The target is a Rap1a immunity protein domain-containing protein from *Massilia horti*.

Target sequence: MIFGLLVVVGGYAAGAGKTILFPPQLSSTDFVRQWRGAPGFPADWPPRVQGDKAYAEGYLAAVVDLTQGTKWCSPAQMEPGERDDRVIYAVEKSPTNTNAAKALLDQYVARFPCQ

Starting nanobody, numbered sequentially along the chain: QVQLVESGGGLVQPGGSLRLSCAASGFTLSDGSLGWYRQAPGKQRELVARFYRSGSTYYADSVKGRFTISGDNAKNTVYLQMNSLKPEDTAVYYCNAKRYDPDDFFSSNDYWGQGTQVTVSS

Predicted structure:
């Protein structure tokens, strides 16, 4: 009796509606919460809150680094930090919880168009 | 009417620490931002640190890693923790409130405190 070899040829499982697993996404609500941190000085925050703040800072920095100068342009006369504050506040006040990077970028593009 | 009251200034040796406070009335942090400027004799006033309504912060390069700002929205107060103080940090420190115009994204009004002296001297 000859053993049968099953060769699985590379393909996707034709599934009963299974969704391809997407990478984890940060929601705009979670971004705003992480960015805000906690009352008092950051050095006194719980380590988790400090880590969440650092994550949010890196997240924003990546969005800005990728898109500034091409999708939107930083205003020349706005005080340091105010640009980002006004964007994040606008995201906080939005009625829709969505992808954080998309929400941030949409506000940068809407508020600070390039010439 | 906006009023800003600074406190916590004083004389300290190099390497020492001070904590400044700015209490606001007629203004809330949800209106914009609170921050600290400083002015040494014969120099222009410069922004040192700012605490924004979102929780964003700004620090001048000369104070990064040494100064930390925090806000307490419930008390409408910001604090500036100043560590590793240097003689060049000697100045009058002014609290500033920036109220954003809800109808004009780029407009704001500035309000100033009376200032508190910080002197760093051996």
């Amino acid at each position: 009796m000859i053993f049968g070899l099953l060769v699985v040829v590379g393909g996707y499982a034709a599934g009963a509606g299974k969704t391809i697993l997407f990478p984890p996404q940060l929601s705009s609500t979670d971004f705003v919460r992480q960015w805000r941190g906690a009352p008092g000085f950051p050095a006194d925050w719980p380590p988790r809150v400090q880590g969440d703040k650092a994550y949010a800072e890196g997240y924003l920095a990546a969005v800005v680094d990728l898109t500034q100068g091409t999708k939107w342009c930083s205003p020349a006369q706005m005080e340091p930090g105010e640009r980002d504050d006004r964007v994040i506040y606008a995201v906080e006040k939005s009625p829709t919880n969505t992808n954080a990077a998309k929400a941030l970028l949409d506000q940068y593009v809407a508020r600070f168009p390039c010439q | 009417q906006v009023q800003l009251v600074e406190s916590g200034g004083g004389l300290v040796q190099p390497g020492g620490s001070l904590r400044l406070s700015c209490a606001a009335s007629g203004f809330t942090l949800s209106d914009g931002s609170l921050g600290w400027y400083r002015q040494a004799p014969g120099k222009q006033r410069e922004l040192v640190a700012r605490f924004y309504r979102s929780g964003s912060t700004y620090y001048a390069d000369s104070v990064k890693g040494r100064f930390t700002i925090s806000g307490d929205n419930a008390k409408n107060t910001v604090y500036l923790q100043m560590n590793s103080l240097k003689p060049e940090d000697t100045a009058v420190y002014y609290c500033n409130a920036k109220r954003y115009d809800p109808d004009d994204f780029f407009s704001s009004n500035d309000y100033w405190g009376q200032g508190t002296q910080v002197t760093v001297s051996s």

The structures described here, and every change in binding, are a computer model's predictions, not laboratory observations.

### Mutant 1: R50→Y and Y100→F

Two swaps enter the starting design, R50→Y in CDR2 and Y100→F in CDR3. Computed binding goes down, so neither is kept. R50 pairs its positive charge with the target's E79, while Y100 hydrogen-bonds to D85 and touches E82 and R86. Y50 finds no steady partner. F100 still lies against D85 and R86 and reaches Y89, but lacks the hydroxyl that bonded to D85. Losing the positive charge opposite E79 probably hurts, though the whole pose also shifts.

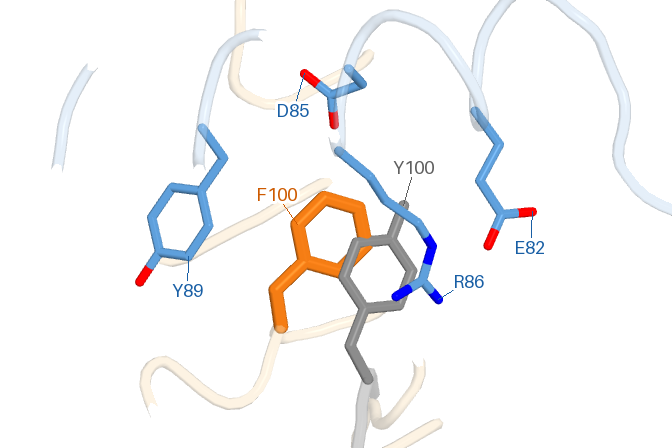
Y100→F, with the old side chain in gray, the new one in orange and the target's E82, D85, R86 and Y89 in blue. Here and below, any dashes link polar atoms that lie close in one sampled model; the text goes by what most predictions agree on, which may be fewer bonds.

### Mutant 2: G55→L and F105→W

Here G55→L changes CDR2 and F105→W changes CDR3, again in the starting design. The pair is predicted to be deleterious and is dropped. G55's backbone hydrogen-bonds to the target's K53; L55 loses that bond and leans on P42 and W45 instead. W105 gains V87 and A90 but gives up M78 and the backbone hydrogen bond F105 made to R86. Both new side chains are larger, and their bulk may be what moves the pose.

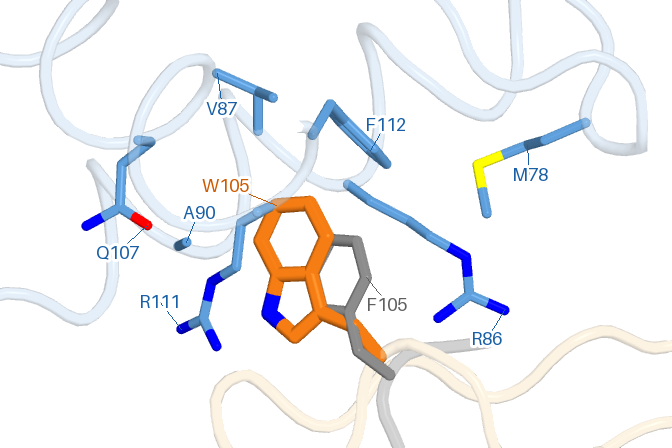
F105→W, drawn with the target's M78, R86, V87, A90, Q107, R111 and F112.

### Mutant 3: R50→M and F105→R

The starting design now takes R50→M in CDR2 and F105→R in CDR3. The predicted loss is large, and the starting design remains the best design so far. M50 has no charge to offer E79 and makes no steady contact. F105 had rested on M78, R86, R111 and F112, with a backbone hydrogen bond to R86; R105 holds none of this. A likely reason is repulsion, since the new arginine would face two target arginines, R86 and R111.

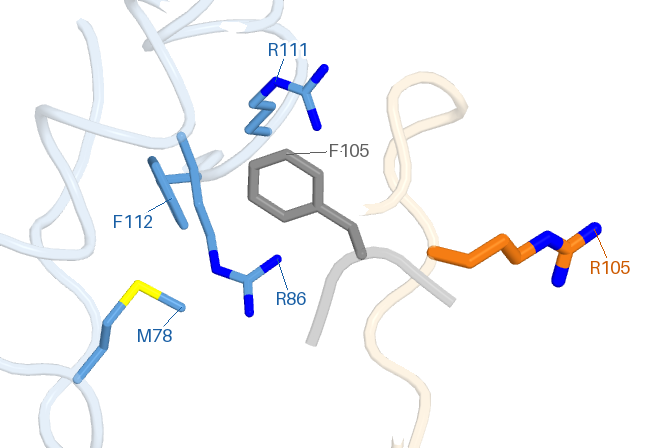
F105→R, drawn with the target's M78, R86, R111 and F112.

### Mutant 4: R53→D and F105→Y

This mutant combines R53→D in CDR2 with F105→Y in CDR3. Predicted binding is weaker, and both swaps are set aside. R53 forms a salt bridge with the target's D85 and lies against Y89. D53 keeps the backbone hydrogen bond to R36 and adds a salt bridge to it, but loses D85 and Y89. Y105 retains only a light touch on R86. Reversing the charge near acidic D85 is a plausible cause, but the weakened contacts at 105 may matter as much.

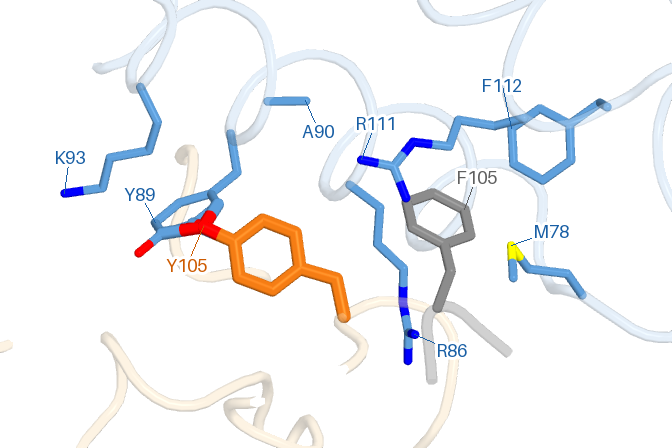
F105→Y, drawn with the target's M78, R86, Y89, A90, K93, R111 and F112.

### Mutant 5: Y52→F and N109→D

Y52→F, in CDR2, is paired with N109→D, late in CDR3. Computed binding goes up, and both swaps carry forward into a new best design so far. Y52 hydrogen-bonds to the backbone of the target's P80 and E82 while its ring rests on G81, E82 and D85. F52 gives up the bonds and keeps the ring contacts, which suggests that the aromatic ring matters more than the hydroxyl. Position 109 has no steady target contact before or after, so the contacts don't fully explain the gain.

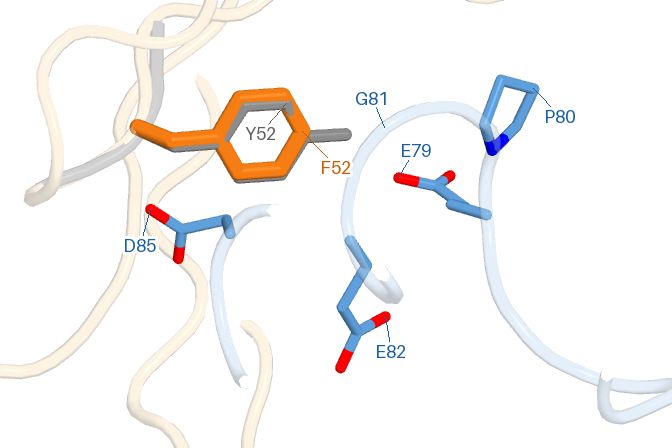
Y52→F, drawn with the target's E79, P80, G81, E82 and D85.

### Mutant 6: S56→L and K98→Q

To the best design so far this mutant adds S56→L in CDR2 and K98→Q in CDR3. The pair is predicted to be neutral and is not carried forward. S56 hydrogen-bonds to the target's W35 and sits against it. L56 loses the bond but covers W35, G81 and D84, so greasy contact may offset the lost polar one. K98 lies against E79, whereas Q98 only grazes E82 and R86. The pose shifts too, which blurs the comparison.

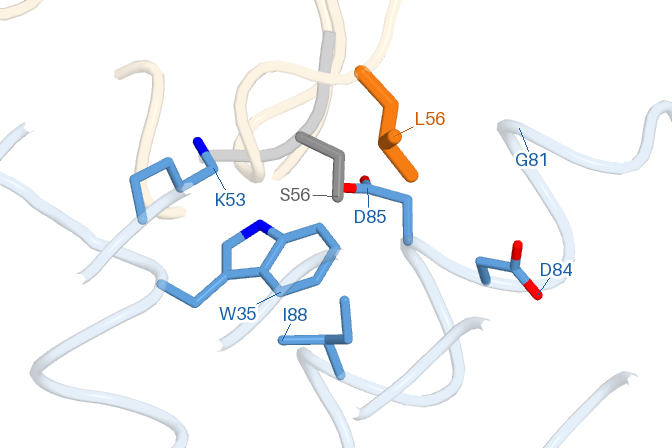
S56→L, drawn with the target's W35, K53, G81, D84, D85 and I88.

### Mutant 7: F105→E and F106→L

Two neighbors in CDR3 change together, F105→E and F106→L. Predicted binding is stronger, and both join the best design so far. F105 touches the target's R86, R111 and F112 and makes a backbone hydrogen bond to R86. E105 keeps that bond and both arginines, loses F112, and gains a salt bridge with R111. F106 had rested on P75, M78 and F112; L106 meets M78 and R86 only lightly. A negative charge beside two arginines is a reasonable explanation, but the swaps are not tested apart.

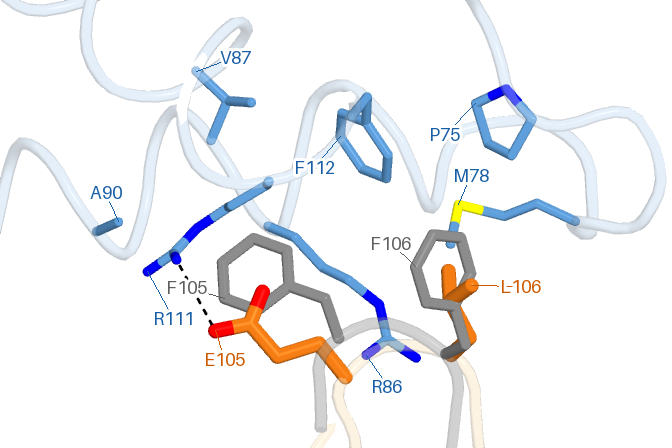
F105→E and F106→L, drawn with the target's P75, M78, R86, V87, A90, R111 and F112.

### Mutant 8: R53→Y and Y58→S

Both swaps, R53→Y and Y58→S, fall in CDR2. Computed binding goes down, and neither is kept. Y53 still lies against the target's Y89 but loses R53's salt bridge with D85 and its backbone hydrogen bond to R36. S58 exchanges Y58's contact with P80 for a hydrogen bond to E79. The missing positive charge opposite D85 probably contributes; the share due to position 58 can't be read from this pair.

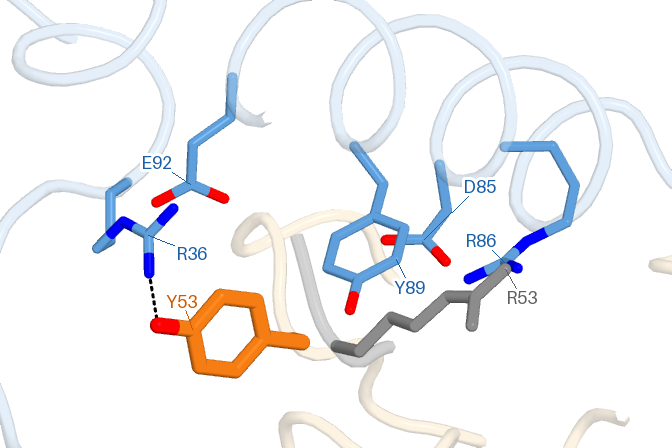
R53→Y, drawn with the target's R36, D85, R86, Y89 and E92.

### Mutant 9: E105→D and S107→Q

In CDR3, E105→D shortens an acidic side chain and S107→Q lengthens a polar one. The prediction is essentially no change, so the best design so far stands. D105 preserves the backbone hydrogen bond to R86 and the salt bridge with R111, and adds a salt bridge with R86 and contact with F112. Q107 makes a backbone hydrogen bond to R86, which S107 only brushed. Keeping the negative charge may explain why little is lost, yet the added contacts bring no predicted gain.

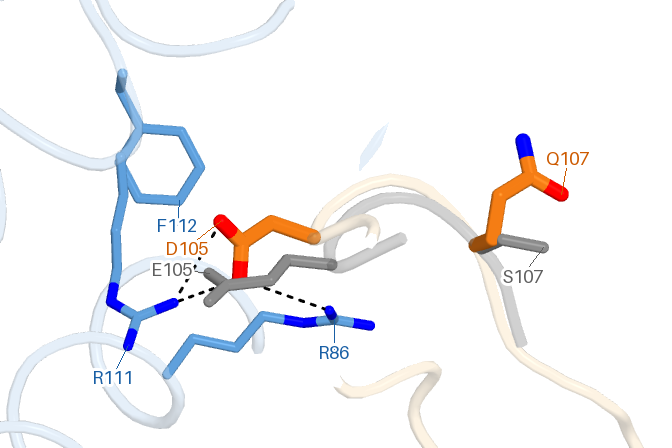
E105→D and S107→Q, drawn with the target's R86, R111 and F112.

### Mutant 10: G55→R and Y58→K

CDR2 receives two positive charges, through G55→R and Y58→K. The pair is predicted to be strongly deleterious and is rejected. Before the swaps, G55 lightly meets the target's W35, R36 and K53, and Y58 rests on P80. The model can't place this mutant reliably, so there are no new contacts to explain the loss. One possibility is that R55, bulky and positive, is unwelcome near R36 and K53.

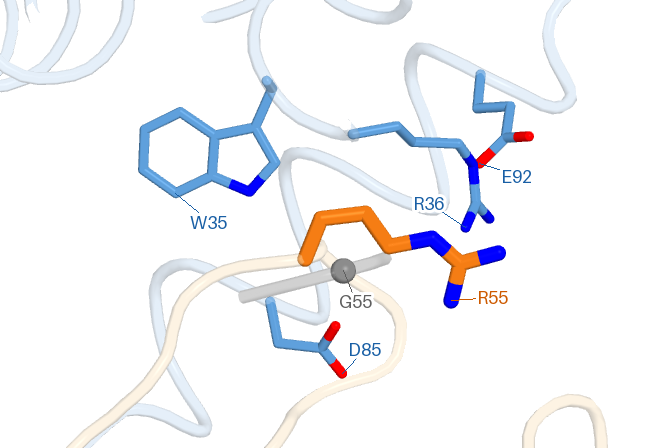
G55→R, with the variant laid onto the earlier design's pose, beside the target's W35, R36, D85 and E92.

### Mutant 11: K98→N and E105→W

Both swaps, K98→N and E105→W, lie in CDR3. A large predicted loss follows, and the best design so far is unchanged. K98 sits against the target's acidic E79; N98, shorter and uncharged, has no steady contact. W105 keeps the backbone hydrogen bond to R86 and still touches R86 and R111, but can't form E105's salt bridge with R111. Each swap removes a charge that faced an opposite one, which probably accounts for part of the drop.

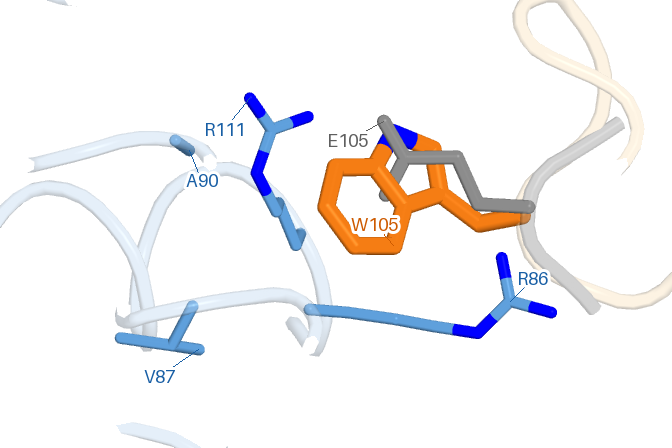
E105→W, drawn with the target's R86, V87, A90 and R111.

### Mutant 12: R53→F and Y58→M

CDR2 changes twice more, with R53→F and Y58→M. Predicted binding is weaker, and the swaps are discarded. F53 makes backbone hydrogen bonds to the target's R36 and D85 and spreads over R36, Y89 and E92, but R53's salt bridge with D85 is gone. M58 touches E79 rather than P80. Extra contact around F53 apparently doesn't replace the lost charge pairing, although the pose shifts and M58 may share the blame.

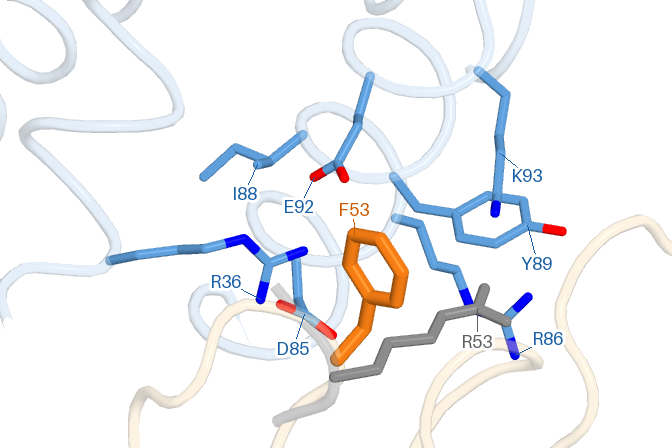
R53→F, drawn with the target's R36, D85, R86, I88, Y89, E92 and K93.

### Mutant 13: S54→G and S56→R

S54→G and S56→R alter two nearby serines in CDR2. Computed binding goes down sharply, and both serines stay. S54 hydrogen-bonds to the target's D85 through backbone and side chain, and touches I88 and Y89. G54 merely grazes R36. R56 holds on to W35 and gains a salt bridge with D84, but R53 loses its own salt bridge with D85. Glycine has no side chain to bond with D85, and the new charge pair evidently doesn't compensate.

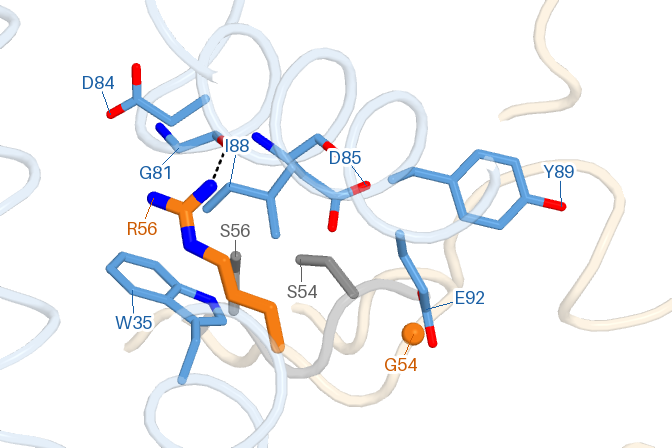
S56→R and S54→G, drawn with the target's W35, G81, D84, D85, I88, Y89 and E92.

### Mutant 14: F52→Y and E105→F

Both swaps restore starting residues: F52→Y in CDR2 and E105→F in CDR3. The pair is predicted to be deleterious, so F52 and E105 remain. Y52 keeps the ring contacts with the target's G81, E82 and D85 and regains a hydrogen bond to the backbone of E82. F105 retains the backbone hydrogen bond to R86 and touches R86, R111 and F112, but the salt bridge with R111 disappears. That lost charge pairing is the likelier cause, as position 52 loses no contact.

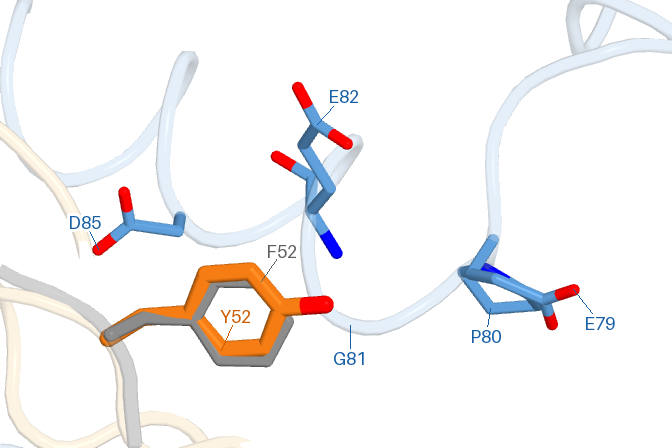
F52→Y, drawn with the target's E79, P80, G81, E82 and D85.

### Mutant 15: Y58→K and E105→F

Y58→K in CDR2 joins E105→F in CDR3. The predicted loss is large, and neither swap is retained. Y58 rests on the target's P80, while K58 finds no steady contact. F105 keeps the backbone hydrogen bond to R86 and touches R111, without E105's salt bridge. R53 also loses its salt bridge with D85. Less charge pairing probably weakens the interface, but how much each swap contributes is unclear.

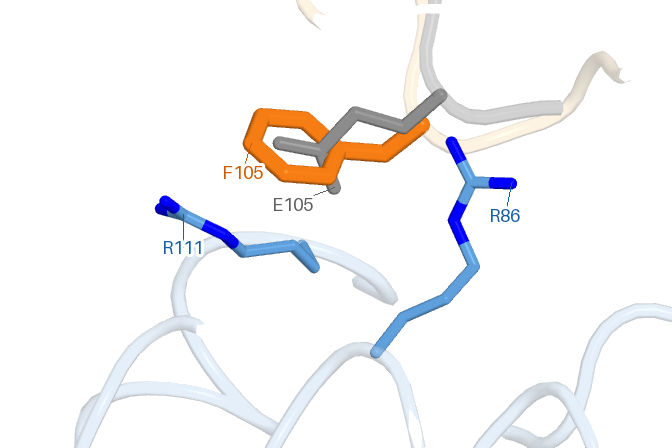
E105→F, drawn with the target's R86 and R111.

### Mutant 16: G55→S and P102→D

G55→S adds a small polar side chain in CDR2, and P102→D puts an acid in CDR3. There is a predicted gain, and both swaps enter the best design so far. G55 had only light contact with the target's W35, R36 and K53. S55 hydrogen-bonds to R36 and makes a backbone hydrogen bond to K53. D102 lightly meets R86, Y89 and R111, where P102 had no steady contact. S55's new polar contacts plausibly help, but D102 can't be ruled out as a contributor.

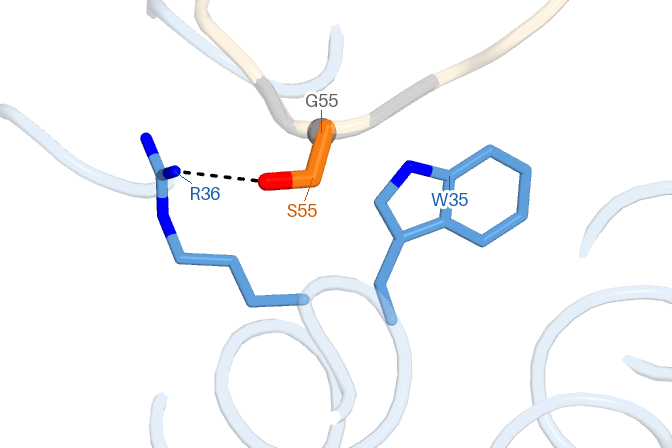
G55→S, drawn with the target's W35 and R36.

### Mutant 17: R53→Y and K98→G

This mutant makes R53→Y in CDR2 and K98→G in CDR3. It is predicted to bind far more weakly, so R53 and K98 stay. Y53 keeps the backbone hydrogen bond to the target's R36 and the contact with Y89, but not the salt bridge with D85. G98 has no side chain to reach E79. Two positive charges facing an acidic part of the target are lost at once, a likely reason for the size of the drop.

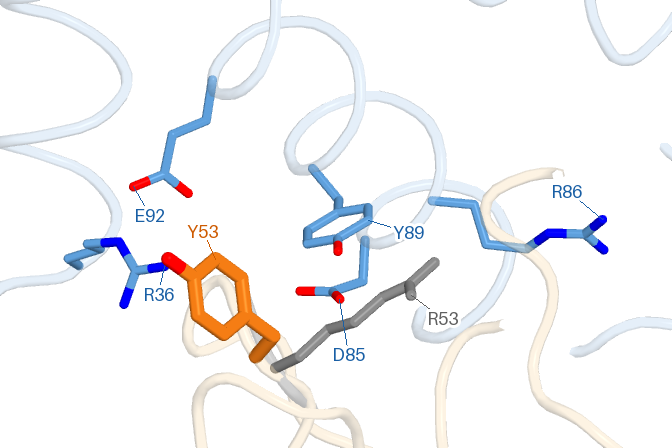
R53→Y, drawn with the target's R36, D85, R86, Y89 and E92.

### Mutant 18: S54→D and Y58→E

CDR2 gains two acids, S54→D and Y58→E. Computed binding goes down by a large margin, and the swaps are refused. S54's paired hydrogen bonds to the target's D85 vanish, as does Y58's contact with P80. The binder settles in a different pose, where D54 forms a salt bridge with R86 and E58 with K93 and R111. Repulsion between D54 and D85 may disfavor the original pose.

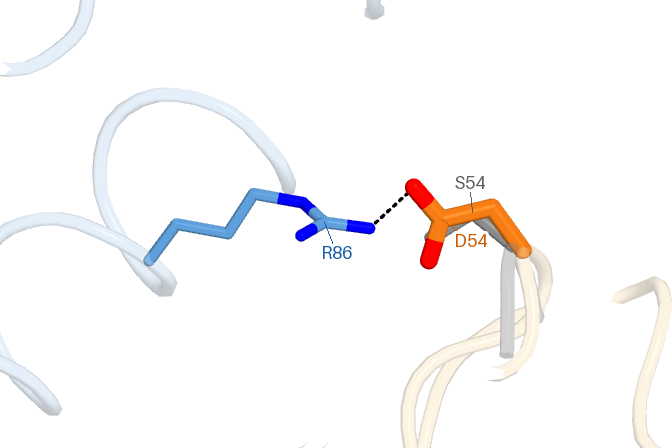
S54→D, with the old binder laid onto the new pose, beside the target's R86.

### The best design and what this target wants

The overall best is the design from mutant 16, which carries Y52→F, G55→S, P102→D, F105→E, F106→L and N109→D. Its predicted binding is far stronger than the starting design's.

Final sequence: QVQLVESGGGLVQPGGSLRLSCAASGFTLSDGSLGWYRQAPGKQRELVARFFRSSSTYYADSVKGRFTISGDNAKNTVYLQMNSLKPEDTAVYYCNAKRYDDDDELSSDDYWGQGTQVTVSS

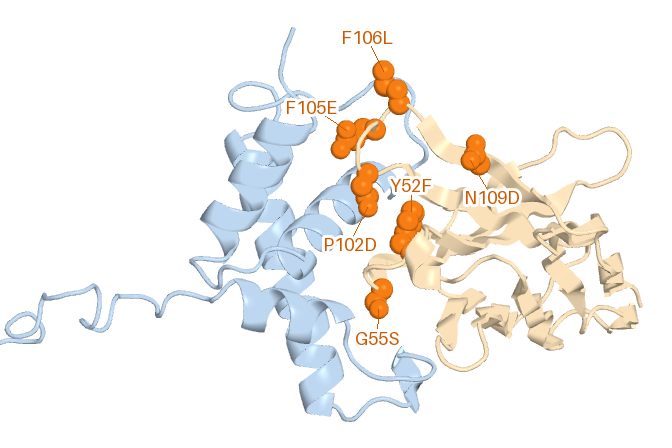
The whole final complex, target in pale blue and binder in pale orange, with the side chains that differ from the start as orange spheres.

The predictions favor matching charge to charge. The target's acids E79 and D85 face the binder's R50, K98 and R53. Every replacement tried at 50 or 53 accompanies a loss, whether acidic, aromatic or aliphatic, so arginine is the safer choice at both. K98 looks useful but less strictly required, since K98→Q was neutral alongside S56→L.

Near the target's R86 and R111, position 105 favors an acid. Glutamate came with a gain and aspartate was neutral, while returning to phenylalanine or trying tryptophan accompanied losses. Arginine there is best avoided.

CDR2 needs a close fit. Position 52 favors an aromatic ring, with no clear need for tyrosine's hydroxyl. S54 suits D85 as a small hydrogen-bonding residue; glycine and aspartate both came with large losses. Position 55 favors small, polar serine over leucine or arginine. S56 tolerated leucine in one pair, but arginine appeared in a poor one. Y58 is best left as tyrosine, since serine, methionine, lysine and glutamate all came with losses.

Because every mutant paired two swaps, these lessons rest on patterns across pairs, and single swaps would test them more cleanly. The framework residues that touch F41, among them R19, Y79 and Q81, were never varied, so their importance remains open.